The starting design is a 94-residue minibinder that lays two helices and a loop against its target, a Spo0E like sporulation regulatory protein.

Target sequence: MVDNPETIQECIEKARQRLYQIANSHTELMHPEVIRQSMILDELINEYNKAIRLNGKTPRDKSPGMR

Starting design: SPQEERMIRKYGASLFRKIKGGASRKELEKAAKFVVRLTAQFNVIPVGEVKDVLRDHVKSILRIARLHRAGASDAETERLAEKATRRAWEAIAA

Here is the predicted structure of the unmutated complex.
């Protein structure tokens, strides 16, 4: 299934970096490309929160404390 | 972080340019809301969770625009817009 929270987190990080690059490449705050990328990222963040709730898990530990 | 600092300065400057350019109240509200939306997204926070910050930031930007119309210098207005944007960022990132 494509609802894996870890896969969604990877997509979020990629989309976040793309938003940063697109936002920096345009002087206009509300440029159509910035708006579109912002909407994509918003959808991914919402999908992540839905996936966490359906799996009943605490957020995956991002700290390498189990090293 | 350097990314955060760059975005704070960029967004503050964008709001200042709209104020200096005589943007309407509605245009300023829309721009201020968009800044908060982007800030939430950079911090991986759903936009629906930052409604209080969004409301407060809009109020701050509108107040700064009134000060500029009343005679505040461009330099002071730019400083205030950046300061407001930094506060919104800090509130979301907390």
């Amino acid at each position: 299934m494509v609802d894996n929270p870890e896969t969604i987190q990877e997509c979020i990080e990629k989309a976040r970096q793309r938003l940063y690059q697109i936002a920096n490449s345009h002087t206009e705050l509300m440029h159509p490309e910035v708006i579109r990328q912002s909407m994509i990222l918003d959808e991914l963040i919402n999908e992540y929160n839905k996936a966490i709730r359906l799996n009943g898990k605490t957020p995956r530990d991002k700290s390498p404390g189990m090293r | 972080s350097p990314q955060e600092e760059r975005m704070i300065r960029k967004y503050g400057a964008s709001l200042f340019r709209k104020i200096k350019g005589g943007a309407s109240r509605k245009e300023l509200e829309k721009a201020a809301k968009f800044v908060v939306r982007l800030t939430a997204q950079f911090n991986v926070i759903p936009v629906g969770e930052v409604k209080d910050v969004l409301r407060d930031h809009v109020k701050s930007i509108l107040r700064i625009a009134r000060l500029h119309r009343a005679g505040a210098s461009d330099a002071e207005t730019e400083r205030l817009a950046e300061k407001a944007t930094r506060r919104a960022w800090e509130a979301i990132a907390a």

The binder's first helix runs past target Y20 and the target loop from H26 to M30. Its second helix covers a largely hydrophobic surface that includes target L19, L29, V34 and I35, and the loop after it reaches target I12 and I45. All structures and effects on binding here come from a computational model, not from measurement.

What does F34W+F42N do to the starting design? Both positions are on the second helix, where F34 rests against target L29, M30, V34 and I35, and F42 against target L19 and Y20.

Prediction: The pair is expected to enhance affinity, making this the best design so far. W34 keeps the old contacts, reaches target S38 and donates a hydrogen bond to the backbone of target L29, which a phenylalanine ring cannot do. N42 loses target L19 but makes a backbone hydrogen bond with target R16. This step alone cannot divide the credit.

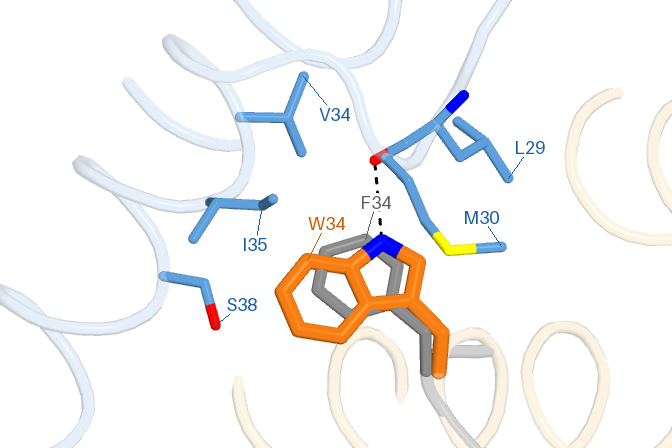
F34W among target L29, M30, V34, I35 and S38, with the old side chain in gray, the new one in orange and target residues in blue. Only one of the repeated predictions is pictured each time, with dashes for its possible hydrogen bonds; only those that persist from model to model count as bonds in the text.

How does M7T+K10Y fare on the first helix? M7 touches target Y20 and N24, while K10 hydrogen-bonds to the target backbone at A23, N24 and H26.

Prediction: These mutations are predicted to destabilize the complex and are dropped. The shorter T7 loses target N24, and Y10 loses its hold on target A23. A flexible, positively charged lysine may suit this cluster of backbone carbonyls better than a rigid ring, though either mutation could be responsible.

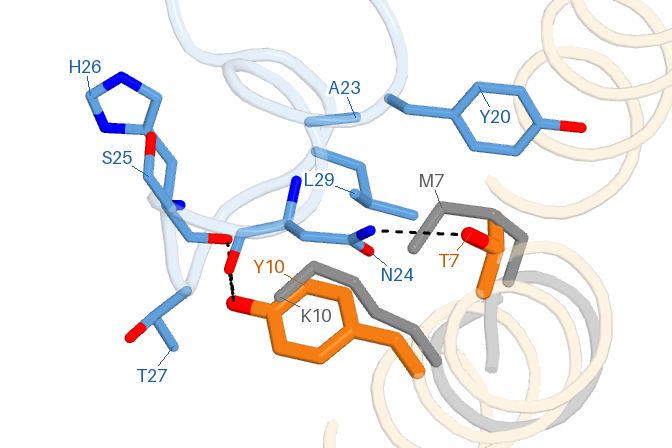
M7T+K10Y beside target Y20, A23, N24, H26 and L29.

What happens with Y11W? This first-helix tyrosine leans on L29 in the target's loop.

Prediction: Affinity is expected to fall sharply, so Y11 stays. W11 still meets target L29, but neighboring binder K10 loses that residue and its hydrogen bond to target A23, and binder Q3 loses a hydrogen bond to target Q17. The larger ring probably shifts the first helix, and a new contact between binder P46 and target N49 does not make up for it.

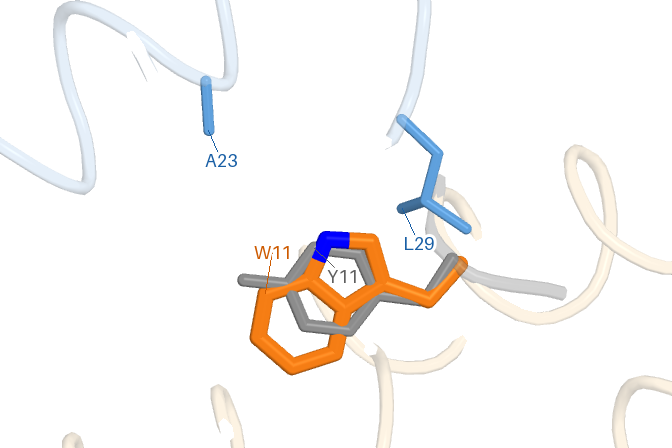
Y11W with target A23 and L29.

What about E4D+L38F? E4, on the first helix, only grazes target Y20 and R67. L38, on the second, sits among target L19, L29 and V34.

Prediction: The pair is predicted to destabilize the complex substantially and is set aside. D4 makes no lasting contact. F38 keeps target L19 but trades L29 and V34 for A23, which binder K10 no longer holds. A bulky ring fitting poorly in the leucine's space is the likelier cause, although it is not tested alone.

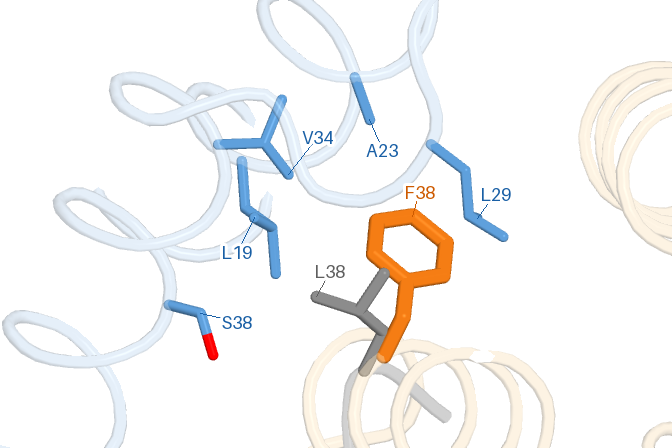
L38F among target L19, A23, L29, V34 and S38.

How does N42L change things? The second-helix asparagine touches target Y20 and has a backbone hydrogen bond with target R16.

Prediction: Leucine is predicted to stabilize the complex, and it joins W34 in the best design so far. L42 preserves both interactions and adds target L19, while binder M7 picks up target A23. A nonpolar side chain plausibly suits the surface of target L19 and Y20 better than an amide, which is costly to remove from water.

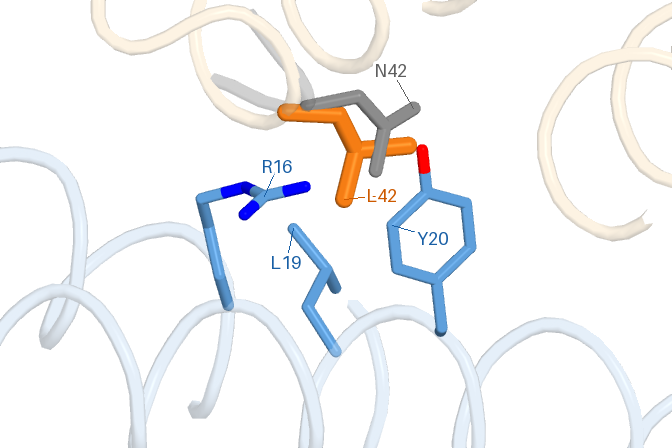
N42L next to target R16, L19 and Y20.

What does V44M do in the binder's loop? The valine nestles against target I12, R16, I45 and M66.

Prediction: This mutation is expected to reduce affinity greatly, and V44 is retained. M44 keeps target I12 and R16 but loses I45 and M66, and binder P46 also comes away from target I45. Compact, branched valine seems to seat the loop in a way that long, flexible methionine does not, even though both are hydrophobic.

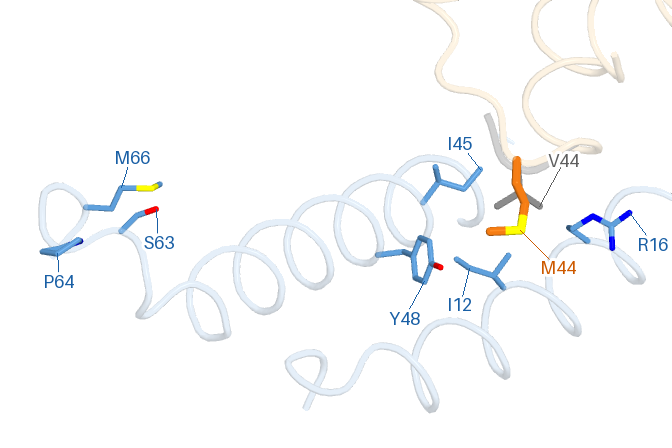
V44M with target residues including I12, R16, I45 and M66.

What follows from R6S+K18N, both on the first helix? At this stage R6 only brushes target N24, while K18 forms a salt bridge with target E28.

Prediction: The complex is predicted to be destabilized, so neither mutation is kept. S6 remains marginal at the interface, and N18 has no steady partner on the target. The missing charge pair is the visible change, but losing the arginine could matter too.

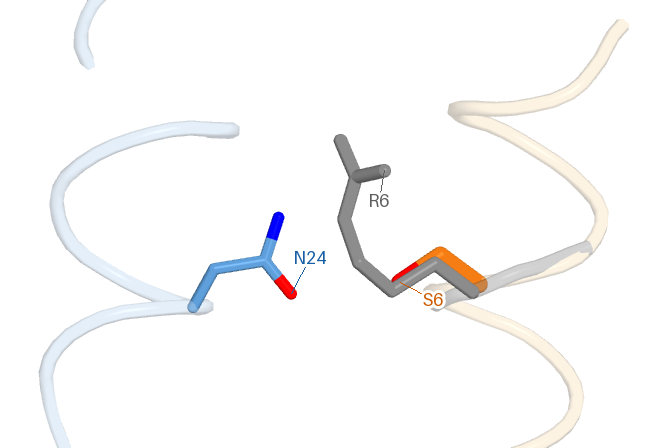
R6S near target N24.

How does the second helix respond to W34M? The tryptophan spans target L29, M30, V34, I35 and S38 and hydrogen-bonds to the backbone of L29.

Prediction: Methionine is expected to reduce affinity here and is not adopted. It still reaches target L29, M30 and I35, but V34, S38 and the hydrogen bond are gone. Target L29 also gains contact with binder V35 and loses it with binder K10. A slender chain apparently replaces only part of what the broad ring provides.

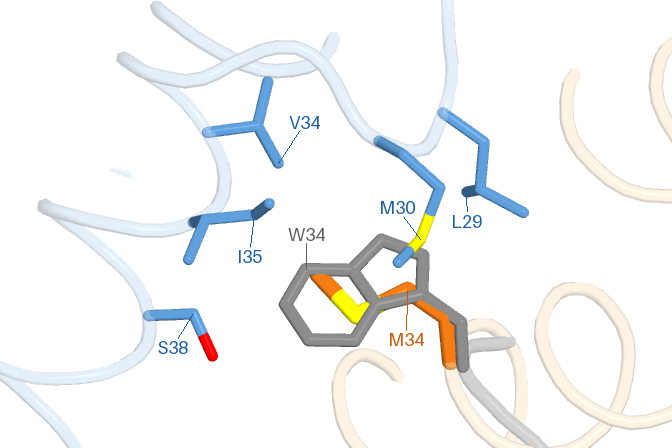
W34M against target L29, M30, V34, I35 and S38.

And W34L? It replaces the same tryptophan, which links the target's loop at L29 and M30 to its helix at V34, I35 and S38.

Prediction: Leucine is predicted to destabilize the complex severely, and W34 stays. L34 touches only target L29 and M30, with no hydrogen bond, and binder K10 again loses target L29. Leucine is shorter than methionine, and its failure to reach target I35 may explain the larger penalty.

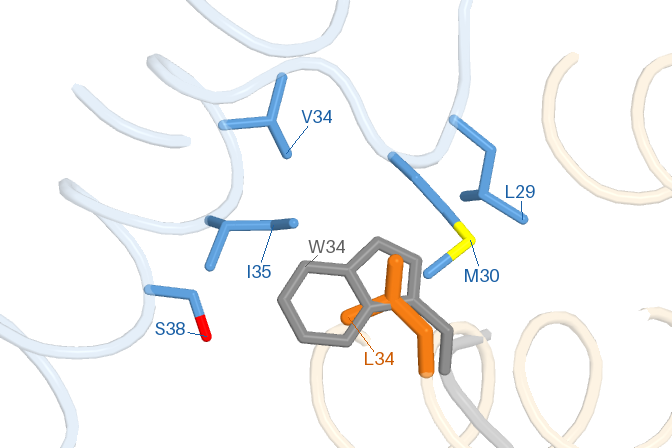
W34L against target L29, M30, V34, I35 and S38.

What is the effect of L42Y+V44A? Near the end of the second helix, L42 lies against target L19 and Y20. In the loop, V44 contacts target I12, R16, I45 and M66.

Prediction: A large reduction in affinity is expected, and the pair is discarded. Y42 keeps the backbone hydrogen bond with target R16 but leaves L19 and Y20 to lie along that arginine. A44 manages only a faint contact with target I45. Binder R6 gains a hydrogen bond to target Y20, yet the hydrophobic contact lost at both mutated sites probably outweighs it.

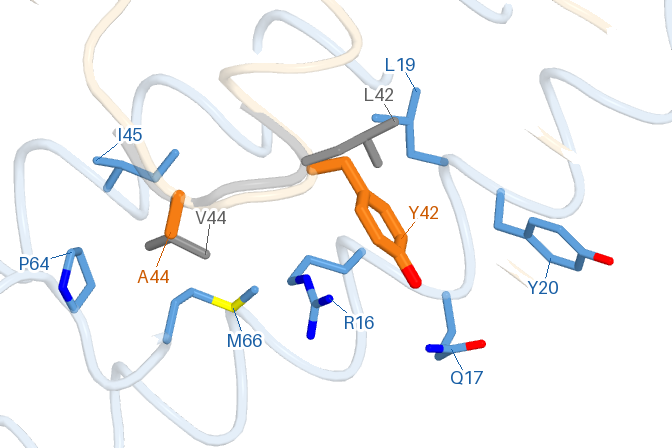
L42Y+V44A with target R16, L19, Y20, I45 and M66.

What does W34R do? Like tryptophan, arginine can donate hydrogen bonds, and here it replaces a ring that bonds to the backbone of target L29 and covers M30, V34, I35 and S38.

Prediction: Arginine is predicted to destabilize the complex strongly, so it is not carried forward. R34 touches target L29 and M30 and hydrogen-bonds to S38, but gives up V34, I35 and the backbone bond. Binder Q41 also loses a hydrogen bond to target S38. A charged group is likely a poor match for this mostly nonpolar patch.

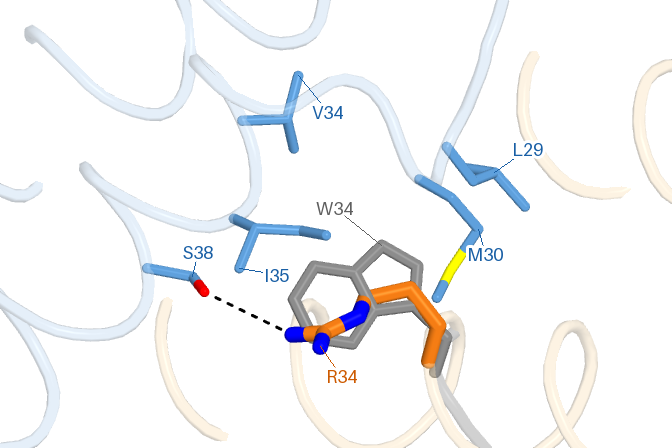
W34R against target L29, M30, V34, I35 and S38.

How does Y11F+Q41R fare? Y11 contacts target L29 from the first helix. Q41, on the second, hydrogen-bonds to target S38 and lies against target L41 and I45.

Prediction: Together they are expected to enhance affinity, and both enter the best design so far. F11 keeps target L29 without the hydroxyl. R41 loses glutamine's bond to the backbone of target S38 but keeps the other contacts and adds a salt bridge with target D42. The gain could come from that charge pair, from a less polar ring beside target L29, or from both.

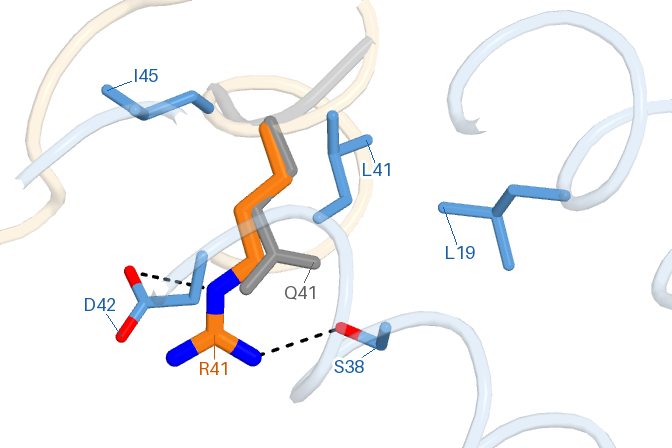
Q41R with target L19, S38, L41, D42 and I45.

What happens when two earlier first-helix mutations are combined as M7T+K18N? M7 now touches target Y20 and A23, and K18 still pairs with target E28.

Prediction: Affinity is expected to be about unchanged, and the pair is not adopted. T7 keeps target Y20 and hydrogen-bonds to N24, binder K10 moves a hydrogen bond from the backbone of target A23 to that of N24, and the salt bridge disappears. Either the bridge matters little or the new bonds offset its loss. This hints that K10Y and R6S contributed to the earlier setbacks, though the surrounding design has since changed.

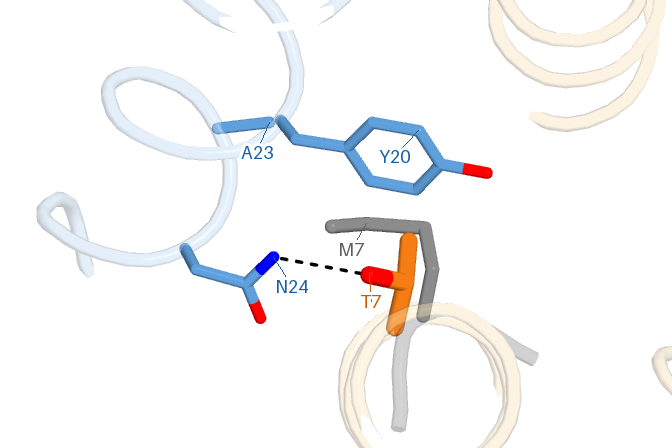
M7T beside target Y20, A23 and N24.

What about L28I+R41N on the second helix? L28 has no lasting contact with the target, whereas R41 engages target S38, L41, D42 and I45.

Prediction: The complex is predicted to be about as stable as before, so L28 and R41 remain. I28 also stays off the target. N41 keeps target L41 and a hydrogen bond to S38 while losing D42 and I45. The salt bridge therefore looks dispensable, and may not be why Y11F+Q41R helped.

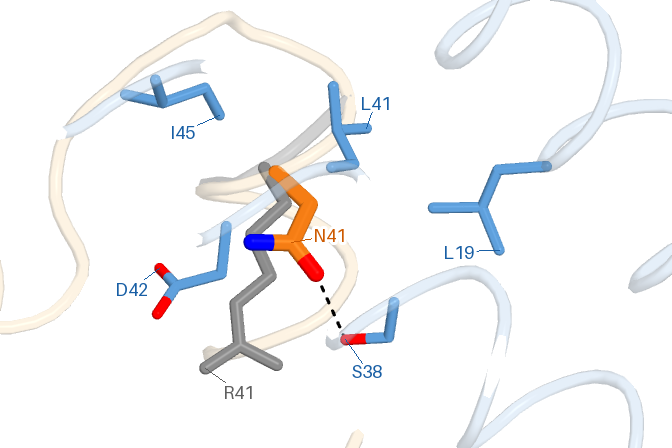
R41N with target L19, S38, L41, D42 and I45.

How does E5K+W34M play out? E5, on the first helix, has no steady target partner. W34 covers target L29, M30, I35 and S38 and bonds to the backbone of L29.

Prediction: Little change in affinity is expected, and the best design so far stands. K5 does not engage the target, M34 touches only target M30 and I35, and target L29 gains binder L38 while losing binder K10. W34M alone was unfavorable earlier, and the contacts do not clearly explain the difference. The charge reversal or the mutations adopted since may compensate.

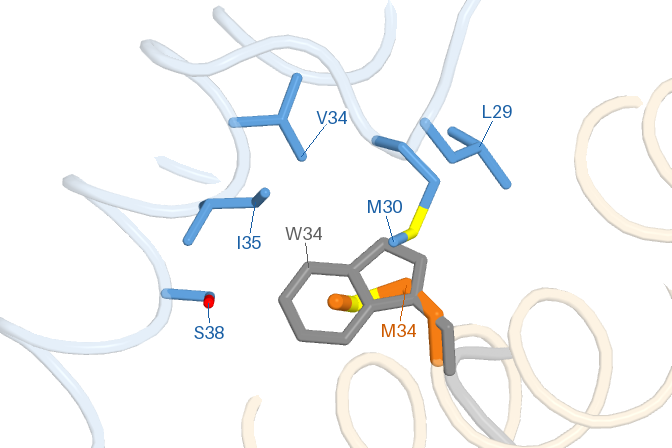
W34M among target L29, M30, V34, I35 and S38.

What does Q3R+R41N do? Q3, early in the first helix, hydrogen-bonds to target Q17 and touches Y20. R41 bonds to target S38 and pairs with D42.

Prediction: Predicted stability stays roughly level, and neither mutation is kept. R3 retains target Y20 but loses Q17. N41 contacts target L19 and L41 and still hydrogen-bonds to S38. New contacts elsewhere, from binder M7 and K10 to target N24 and from binder W34 to target V34, may balance the losses.

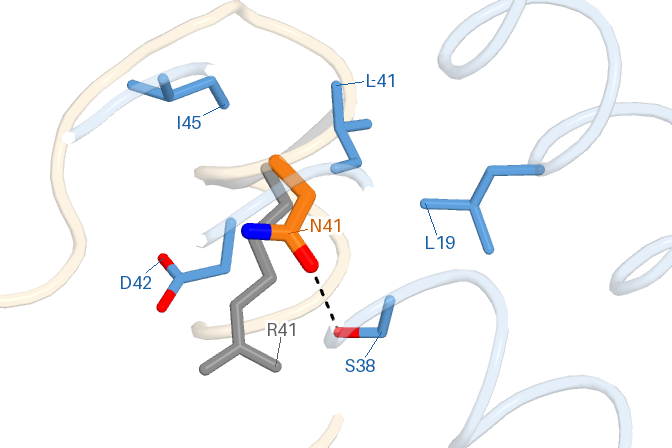
R41N near target L19, S38, L41, D42 and I45.

The best design overall differs from the start by Y11F+F34W+Q41R+F42L, a combination predicted to stabilize the complex by a large margin.

Final design: SPQEERMIRKFGASLFRKIKGGASRKELEKAAKWVVRLTARLNVIPVGEVKDVLRDHVKSILRIARLHRAGASDAETERLAEKATRRAWEAIAA

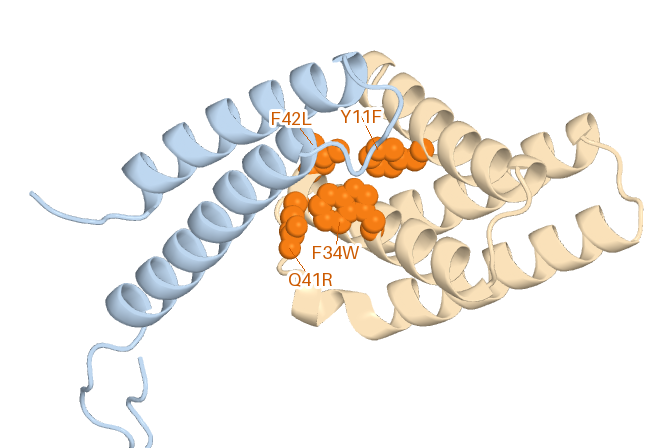
The whole final complex, with the target in pale blue, the binder in pale orange and side chains that differ from the start as orange spheres.

Against this target, the predictions favor hydrophobic side chains of closely matched size. At binder position 34 they prefer tryptophan, which stretches from target L29 to I35 and adds a hydrogen bond. Leucine and arginine are costly there, and methionine is tolerated in only one setting. Position 42 favors leucine over asparagine against target L19 and Y20, and position 44 favors compact valine against target I12 and I45. Leucine at 38 and phenylalanine at 11 complete this surface, though the evidence for them comes from paired mutations. Extra bulk is best avoided, as with tryptophan at 11 or methionine at 44, and probably phenylalanine at 38. The combination of tyrosine at 42 and alanine at 44 is also strongly disfavored.

The polar contacts look more forgiving. The best-ranked variants keep binder K10 against the backbone of the target's loop and a hydrogen-bonding side chain at 41, arginine or asparagine, facing target S38. The salt bridges to target E28 and D42 can each be lost in some combinations at no clear predicted cost, so the predictions put the fit of the hydrophobic surface first.